# Substitutions in a minibinder against a glucose PTS IIA component

A histidine, set in a strand near phenylalanines, valines and acidic side chains, marks the surface studied here. The target is the glucose-subfamily IIA component of a phosphotransferase system (PTS) from Halobacteroidaceae, and the sequence may cover just one domain.

Target sequence: MFNLFGNSTKEITLKAPLTGEVVDLSEVPDDVFANKVVGDGLAIKPAKGKLVAPVAGTVKQVFPTKHAVGIETPEGVELLMHIGINTVELNGEGFERLIDEGAKVKPGDELIKFDIDYISENATAVVTPILITNMDDIEDIELANVTDITAGQDEILTVTI

Starting binder, 64 residues: EKWLSEEEIMRILRKLSPDSYEAFSIFFNRIIKKAFKKKNKKEARYLILRILRRLKKLFEEKRQ

All structures and changes in binding below come from computation, with none measured. The starting binder is the first lead, and it has no reliable modelled position on the target. Each variant is built on the current lead and compared with it. Substitutions always refer to the binder.

## 1. D19R, R30K, I51V

D19 and R30 lie in helix 2 and I51 in helix 3, with no contacts that can yet be assigned. The variant is expected to reduce affinity. It also lacks a dependable placement, so contacts cannot explain the decline. The starting binder remains the lead.

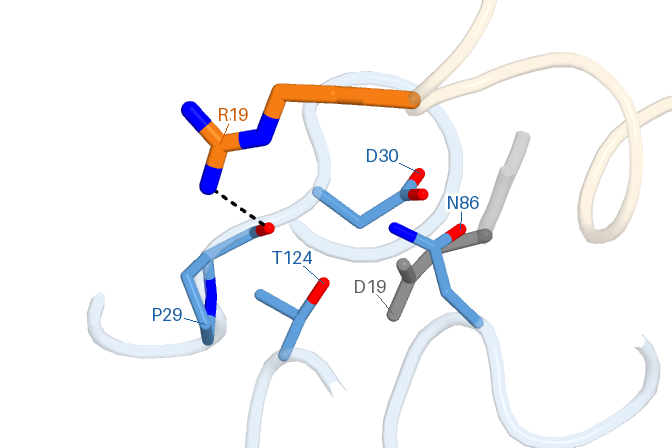
D19R near target P29, D30, N86 and T124, with the old binder laid onto the new pose, the old side chain gray, the new one orange and target residues blue. Throughout, dashed lines are the polar contacts of just the one model drawn; the discussion ignores those that don't recur across predictions.

## 2. S20Q, E22Q

Two helix 2 residues, neither with known contacts, become glutamine. Together they are expected to enhance affinity, and the variant becomes the current lead.

A defined interface appears. Binder Q20 hydrogen-bonds to target D30 and rests against D30 and V32, while Q22 lies against target F63 and V88 and hydrogen-bonds to H67. Glutamine reaches farther than serine and lacks glutamate's charge, which plausibly suits an acidic site with nonpolar patches. Neither substitution can be credited separately.

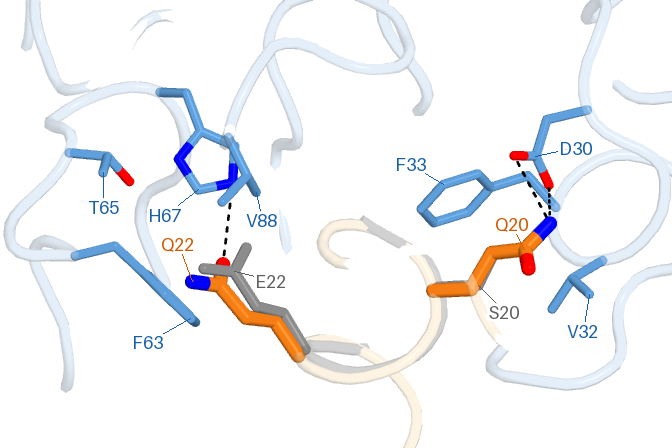
S20Q and E22Q with target D30, V32, F63, H67 and V88.

## 3. Q20L, Q22I, L47Y

Nonpolar side chains replace the glutamines bonded to target D30 and H67, and tyrosine replaces helix 3's L47, which grazes target D136. A large reduction in affinity is expected, and the variant is dropped.

The binder no longer settles in one place. Leucine and isoleucine cannot make side-chain hydrogen bonds, which may explain this, although L47Y could contribute.

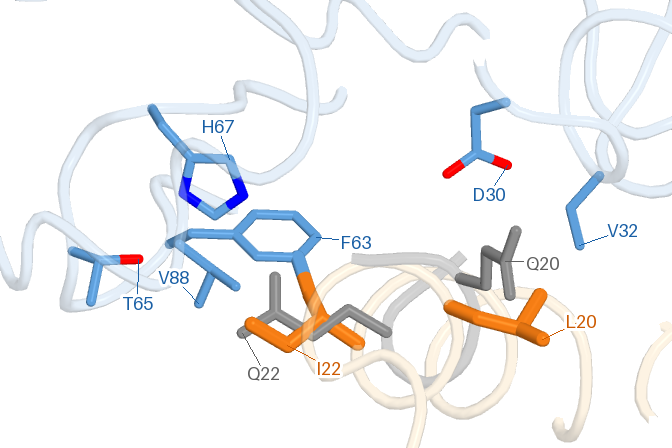
Q20L and Q22I with target D30, V32, F63 and H67.

## 4. A23G, L47D, R54Y

Binder A23 in helix 2 nestles against target F33 and V38. In helix 3, L47 brushes target D136 and R54 hydrogen-bonds to the backbone of target N35. This combination is expected to reduce affinity sharply, so the lead stands.

No reliable complex emerges, and each substitution is suspect. Glycine removes a packing methyl group and tends to loosen helices, aspartate brings negative charge toward D136, and tyrosine may fit poorly beside N35.

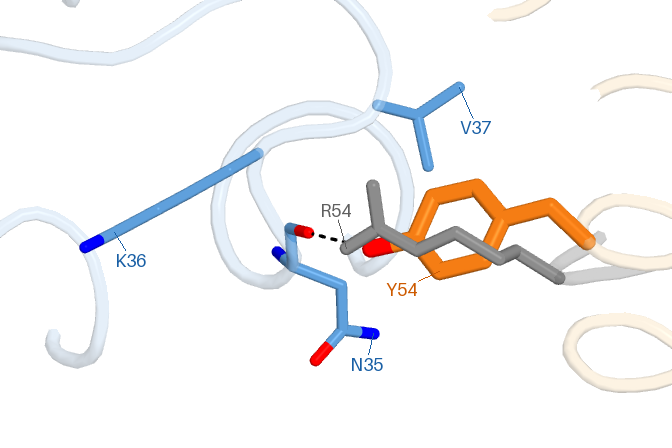
R54Y with target N35, K36 and V37.

## 5. S17N, R30S, L55Y

Binder S17, in a loop, lightly touches target D30 and N86. R30 forms a salt bridge with target E78, and helix 3's L55 sits against target V32 and V37. The variant is expected to reduce affinity greatly and is set aside.

Its placement is uncertain. Serine has neither arginine's reach nor its charge, and tyrosine may be too large or polar for the valine patch.

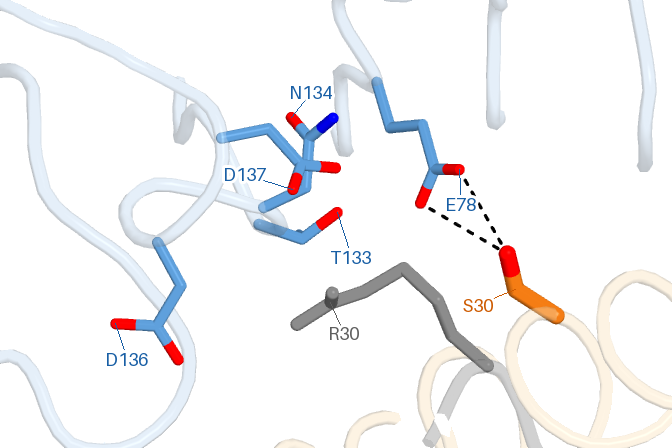
R30S with target E78, T133, N134 and D137.

## 6. I26F, L49K, R54K

Binder I26 in helix 2 contacts target F63 and L80, L49 in helix 3 has no steady partner, and R54 bonds to the target's N35 backbone. Affinity is expected to stay about the same, and the lead is retained.

F26 spreads over target Q61, F63, G70, L80 and T133, while K49 makes no lasting contact. K54 only grazes target V37, and binder Q22 loses its bond to H67. Broader packing may offset the lost hydrogen bonds, or neither may matter much.

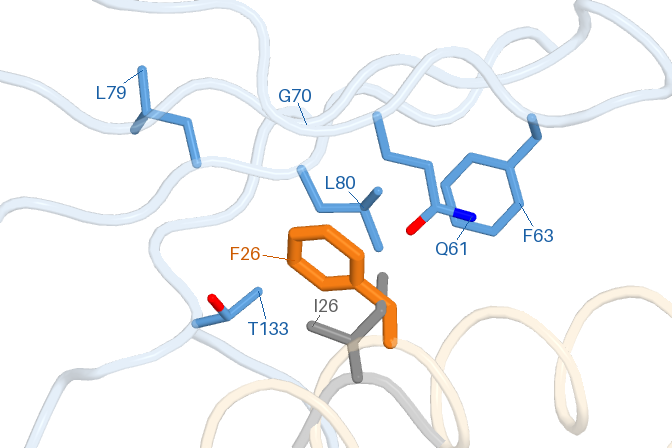
I26F with target Q61, F63, G70, L80 and T133.

## 7. Q22K, R30N, L55H

These substitutions replace Q22 (against target F63, V88 and H67), R30 (paired with target E78) and L55 (on target V32 and V37). They are expected to reduce affinity heavily, and none is kept.

The model cannot place this binder with confidence. As in variant 5, position 30 loses its charge and position 55 gains a polar ring. The repeat suggests that at least one matters, without separating them or clearing Q22K.

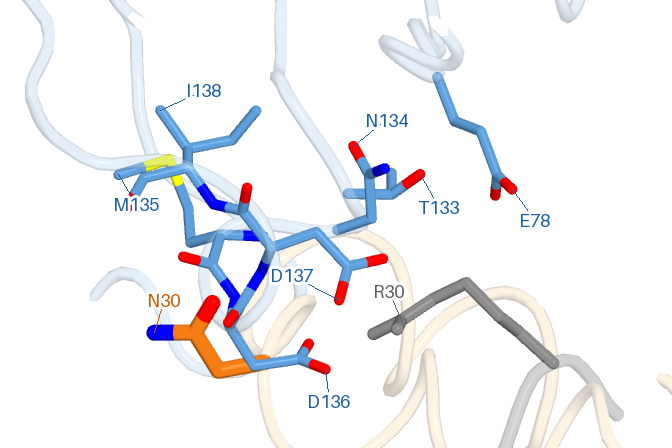
R30N with target E78, T133, N134 and D137, the variant laid onto the earlier design's pose.

## 8. D19T, K34N, K62Y

Binder D19 hydrogen-bonds to target H82, the site's histidine, and to the backbone of N86, T87 and V88. K34 in helix 2 and K62 in helix 3 form salt bridges with target D137 and D31, respectively. The expected result is a steep reduction in affinity, leaving the lead in place.

No trustworthy arrangement remains. Removing two positive charges that face an acidic surface may be costly, and branched threonine may fit poorly near H82.

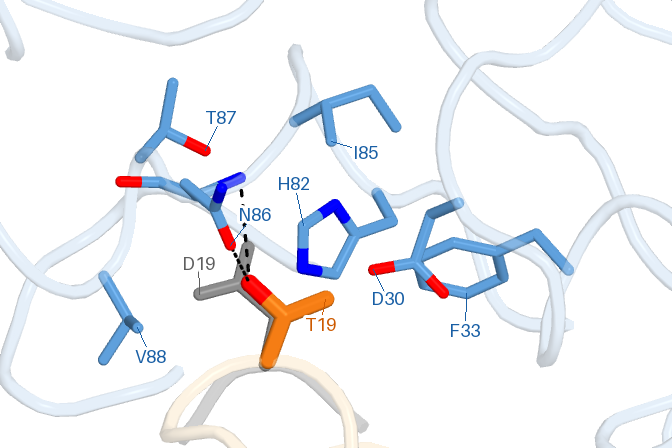
D19T with target H82, N86, T87 and V88.

## 9. Y46R, R50V

Neither of these helix 3 residues has a steady target contact in the current lead. The pair is expected to leave affinity essentially unchanged and is not adopted.

R46 and V50 also find no partner, consistent with positions outside this interface. Binder R30 loses its salt bridge to target E78 without evident cost, so that bridge alone may not explain variants 5 and 7.

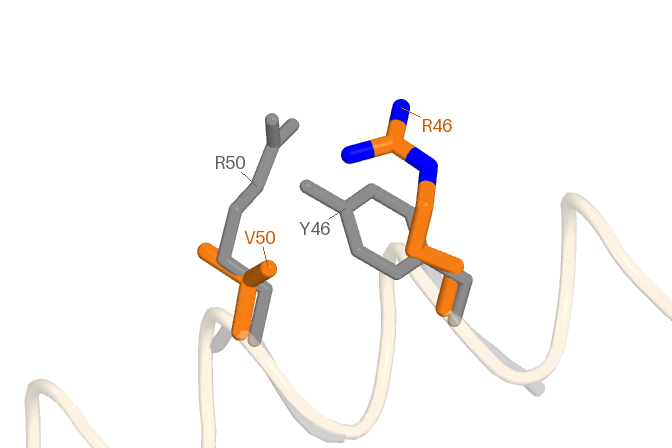
Y46R and R50V, with no target residue close enough to be drawn.

## 10. I26F, L49R

Binder I26 lies against target F63 and L80, while L49 has no regular contact. No appreciable change in affinity is expected, and the lead stays.

F26 extends to target Q61 and G70 as well, and R49 remains unengaged. The patch apparently accepts either hydrophobic side chain, and wider contact need not mean tighter predicted binding.

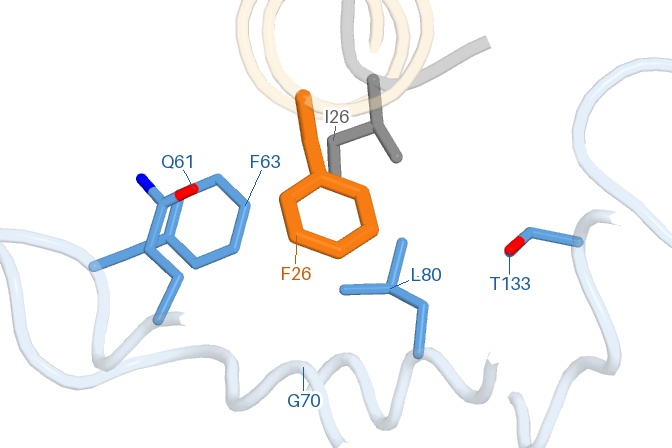
I26F with target Q61, F63, G70, L80 and T133.

## 11. D19G, I26F, F27K

All three positions are in helix 2. D19 bonds to target H82 and the N86–V88 backbone, I26 meets target F63 and L80, and F27 just reaches target T133. The variant is expected to enhance affinity greatly and becomes the current lead.

Binder K27 hydrogen-bonds to the backbone of target V37, V38 and T133 and lies along V38. F26 covers target Q61, F63, G70 and L80, whereas G19 only skims H82 and V88. Binder F24 now packs against target V32, V37 and V38, while P18 loses its packing on V88 and E89, and Q22 its packing on V88.

Lysine's amine suits backbone carbonyls, and glycine may let the helix settle differently. Since I26F made little difference twice, D19G and F27K are the likelier contributors, though neither is isolated. D19's hydrogen bonds appear dispensable here.

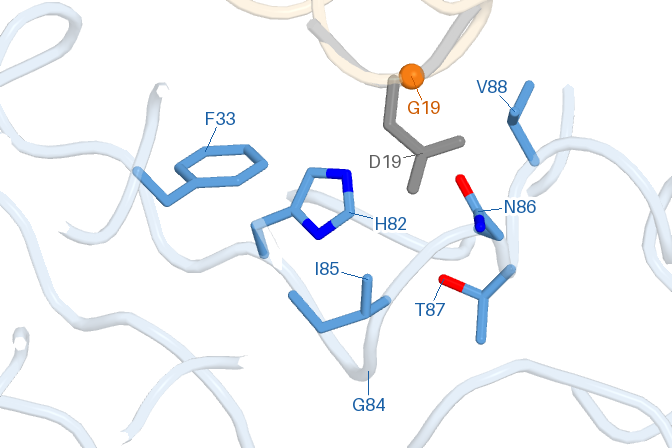
D19G with target F33, H82, N86, T87 and V88.

## 12. E6P, K42A, K62V

Binder E6 in helix 1 and K42 in helix 3 have no steady contacts, while K62 forms a salt bridge with target D31. An enhancement in affinity is expected, making this the current lead.

P6 and A42 stay clear of the target, and V62 scarcely touches D31. Binder R63 takes over the salt bridge, and Q20 adds a hydrogen bond to D31. These contacts may outweigh a new approach between binder E43 and target D137, both negative. Effects on the binder's own fold are also possible.

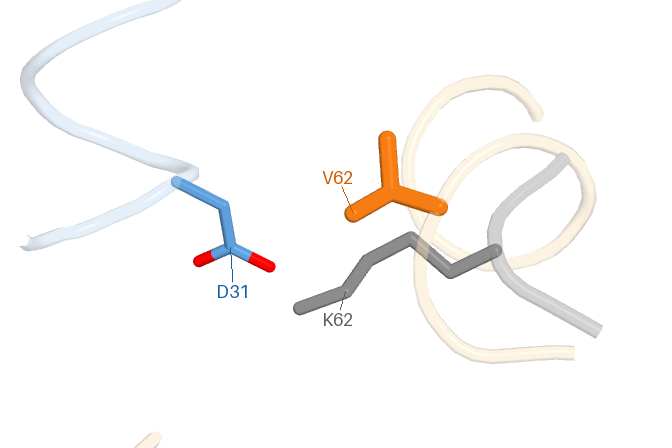
K62V with target D31.

## 13. F24Y, K34H

Binder F24 rests on target V32, V37 and V38. K34 now forms salt bridges with target E72 and E78 and hydrogen-bonds to the G76 backbone. The pair is expected to reduce affinity drastically and is discarded.

The binder loses its defined position. Tyrosine may force a hydroxyl among the valines, while histidine, shorter than lysine and mostly neutral, is a poor partner for two glutamates. Either could be responsible.

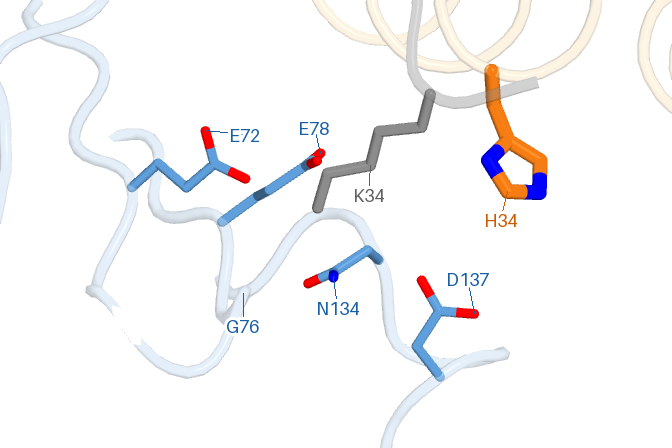
K34H with target E72, G76, E78 and D137.

## 14. I12A, R50V, R54A

Binder I12 in helix 1 makes no steady target contact. In this lead, R50 forms a salt bridge with target D136, and R54 bonds to the N35 backbone and lies against V37. Affinity is expected to be much reduced, so the lead is kept.

V50 still touches D136, but A12 and A54 have no partners. Binder F24 loses target V32 and V38, and Q20 loses its bond to D31. New contacts from binder Y46 and R53 to D136, and from F26 to T133, apparently do not compensate.

R50V and R54K each appeared in a neutral variant earlier, but R50 then had no partner and lysine kept position 54 long and positive. The arginines may help seat this lead, or I12A may weaken the binder's core.

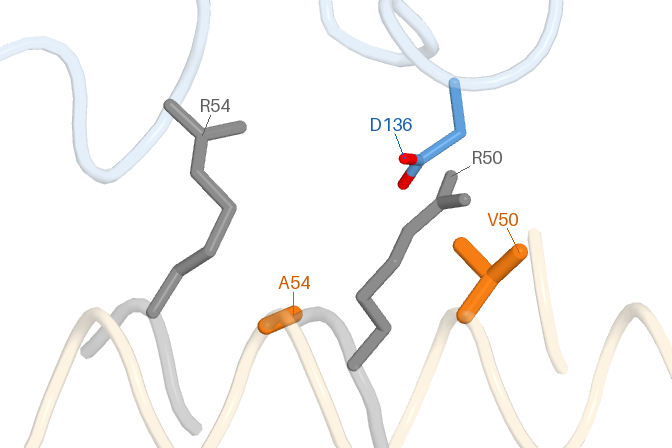
R50V and R54A with target D136, the old binder laid onto the new pose.

## 15. S17N, P18E, Y46R

Binder S17 grazes target N86, P18 at the start of helix 2 brushes target V88 and E89, and Y46 has no steady partner. These substitutions are expected to reduce affinity severely and are not carried forward.

N17 hydrogen-bonds to N86, E18 packs against V88, and R46 remains free. However, binder Q20 loses its bond to target D31, and K34 its links to E72 and G76. The local gains may come with a shift that costs contacts elsewhere.

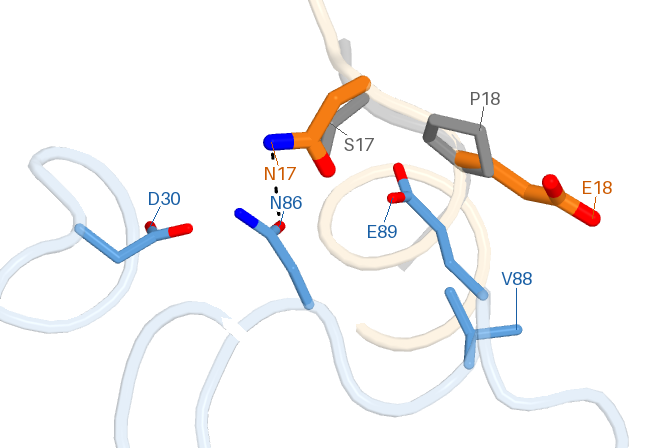
S17N and P18E with target D30, N86, V88 and E89.

## 16. P18E, Y46R

The same substitutions at P18, beside target V88 and E89, and at the unengaged Y46 are made without S17N. Again a large reduction in affinity is expected, and the lead holds.

This binder has no dependable placement, and S17N is evidently not needed for the decline. Y46R was tolerated in variant 9, albeit in an earlier lead, so P18E is the stronger suspect. It removes a rigid helix start and puts negative charge near E89.

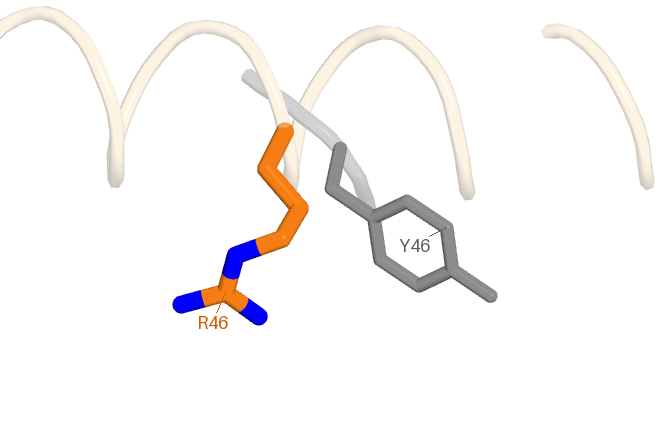
Y46R in the variant laid onto the earlier design's pose, with no target residue close enough to be drawn.

## The final design

Variant 12 is the best overall, carrying E6P, D19G, S20Q, E22Q, I26F, F27K, K42A and K62V. Its interface is modelled with confidence, and it is expected to enhance affinity greatly over the start.

Final sequence: EKWLSPEEIMRILRKLSPGQYQAFSFKFNRIIKKAFKKKNKAEARYLILRILRRLKKLFEEVRQ

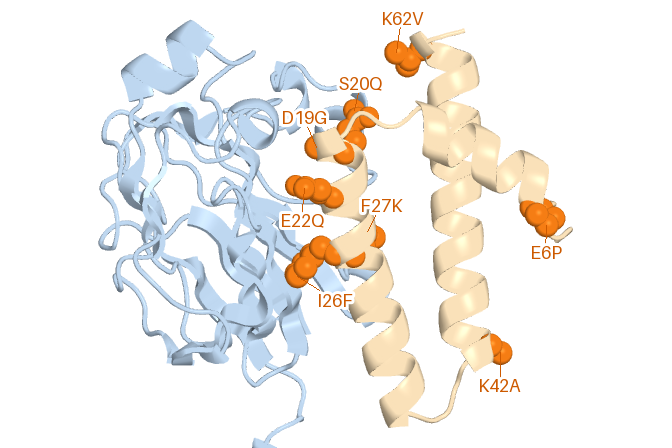
The final complex, with the target pale blue, the binder pale orange and side chains that differ from the start as orange spheres.

## What this target wants from a binder

The predictions favor a nonpolar center supplied by helices 2 and 3. Binder A23 fits against target F33 and V38, while F24, L55, L58 and F59 cover the patch around target V32 and V37. Position 26 accepts isoleucine or phenylalanine against target F63 and L80.

Around this center, they favor long polar or positive side chains. Binder Q20 bonds to target D30 and D31, and Q22 lies against F63. K27 and R54 bond to the target's backbone. R30 and K34 pair with target E72 and E78, R50 with D136, and R63 with D31. Near target H82, the best design has only glycine at position 19, preceded by proline.

The predictions disfavor variants that put polar rings at binder positions 24 or 55, remove the positive charge at 30 or 34, make both 20 and 22 nonpolar, or add acid at 18 or 47. Because every variant combines substitutions, these preferences are inferences about positions acting together.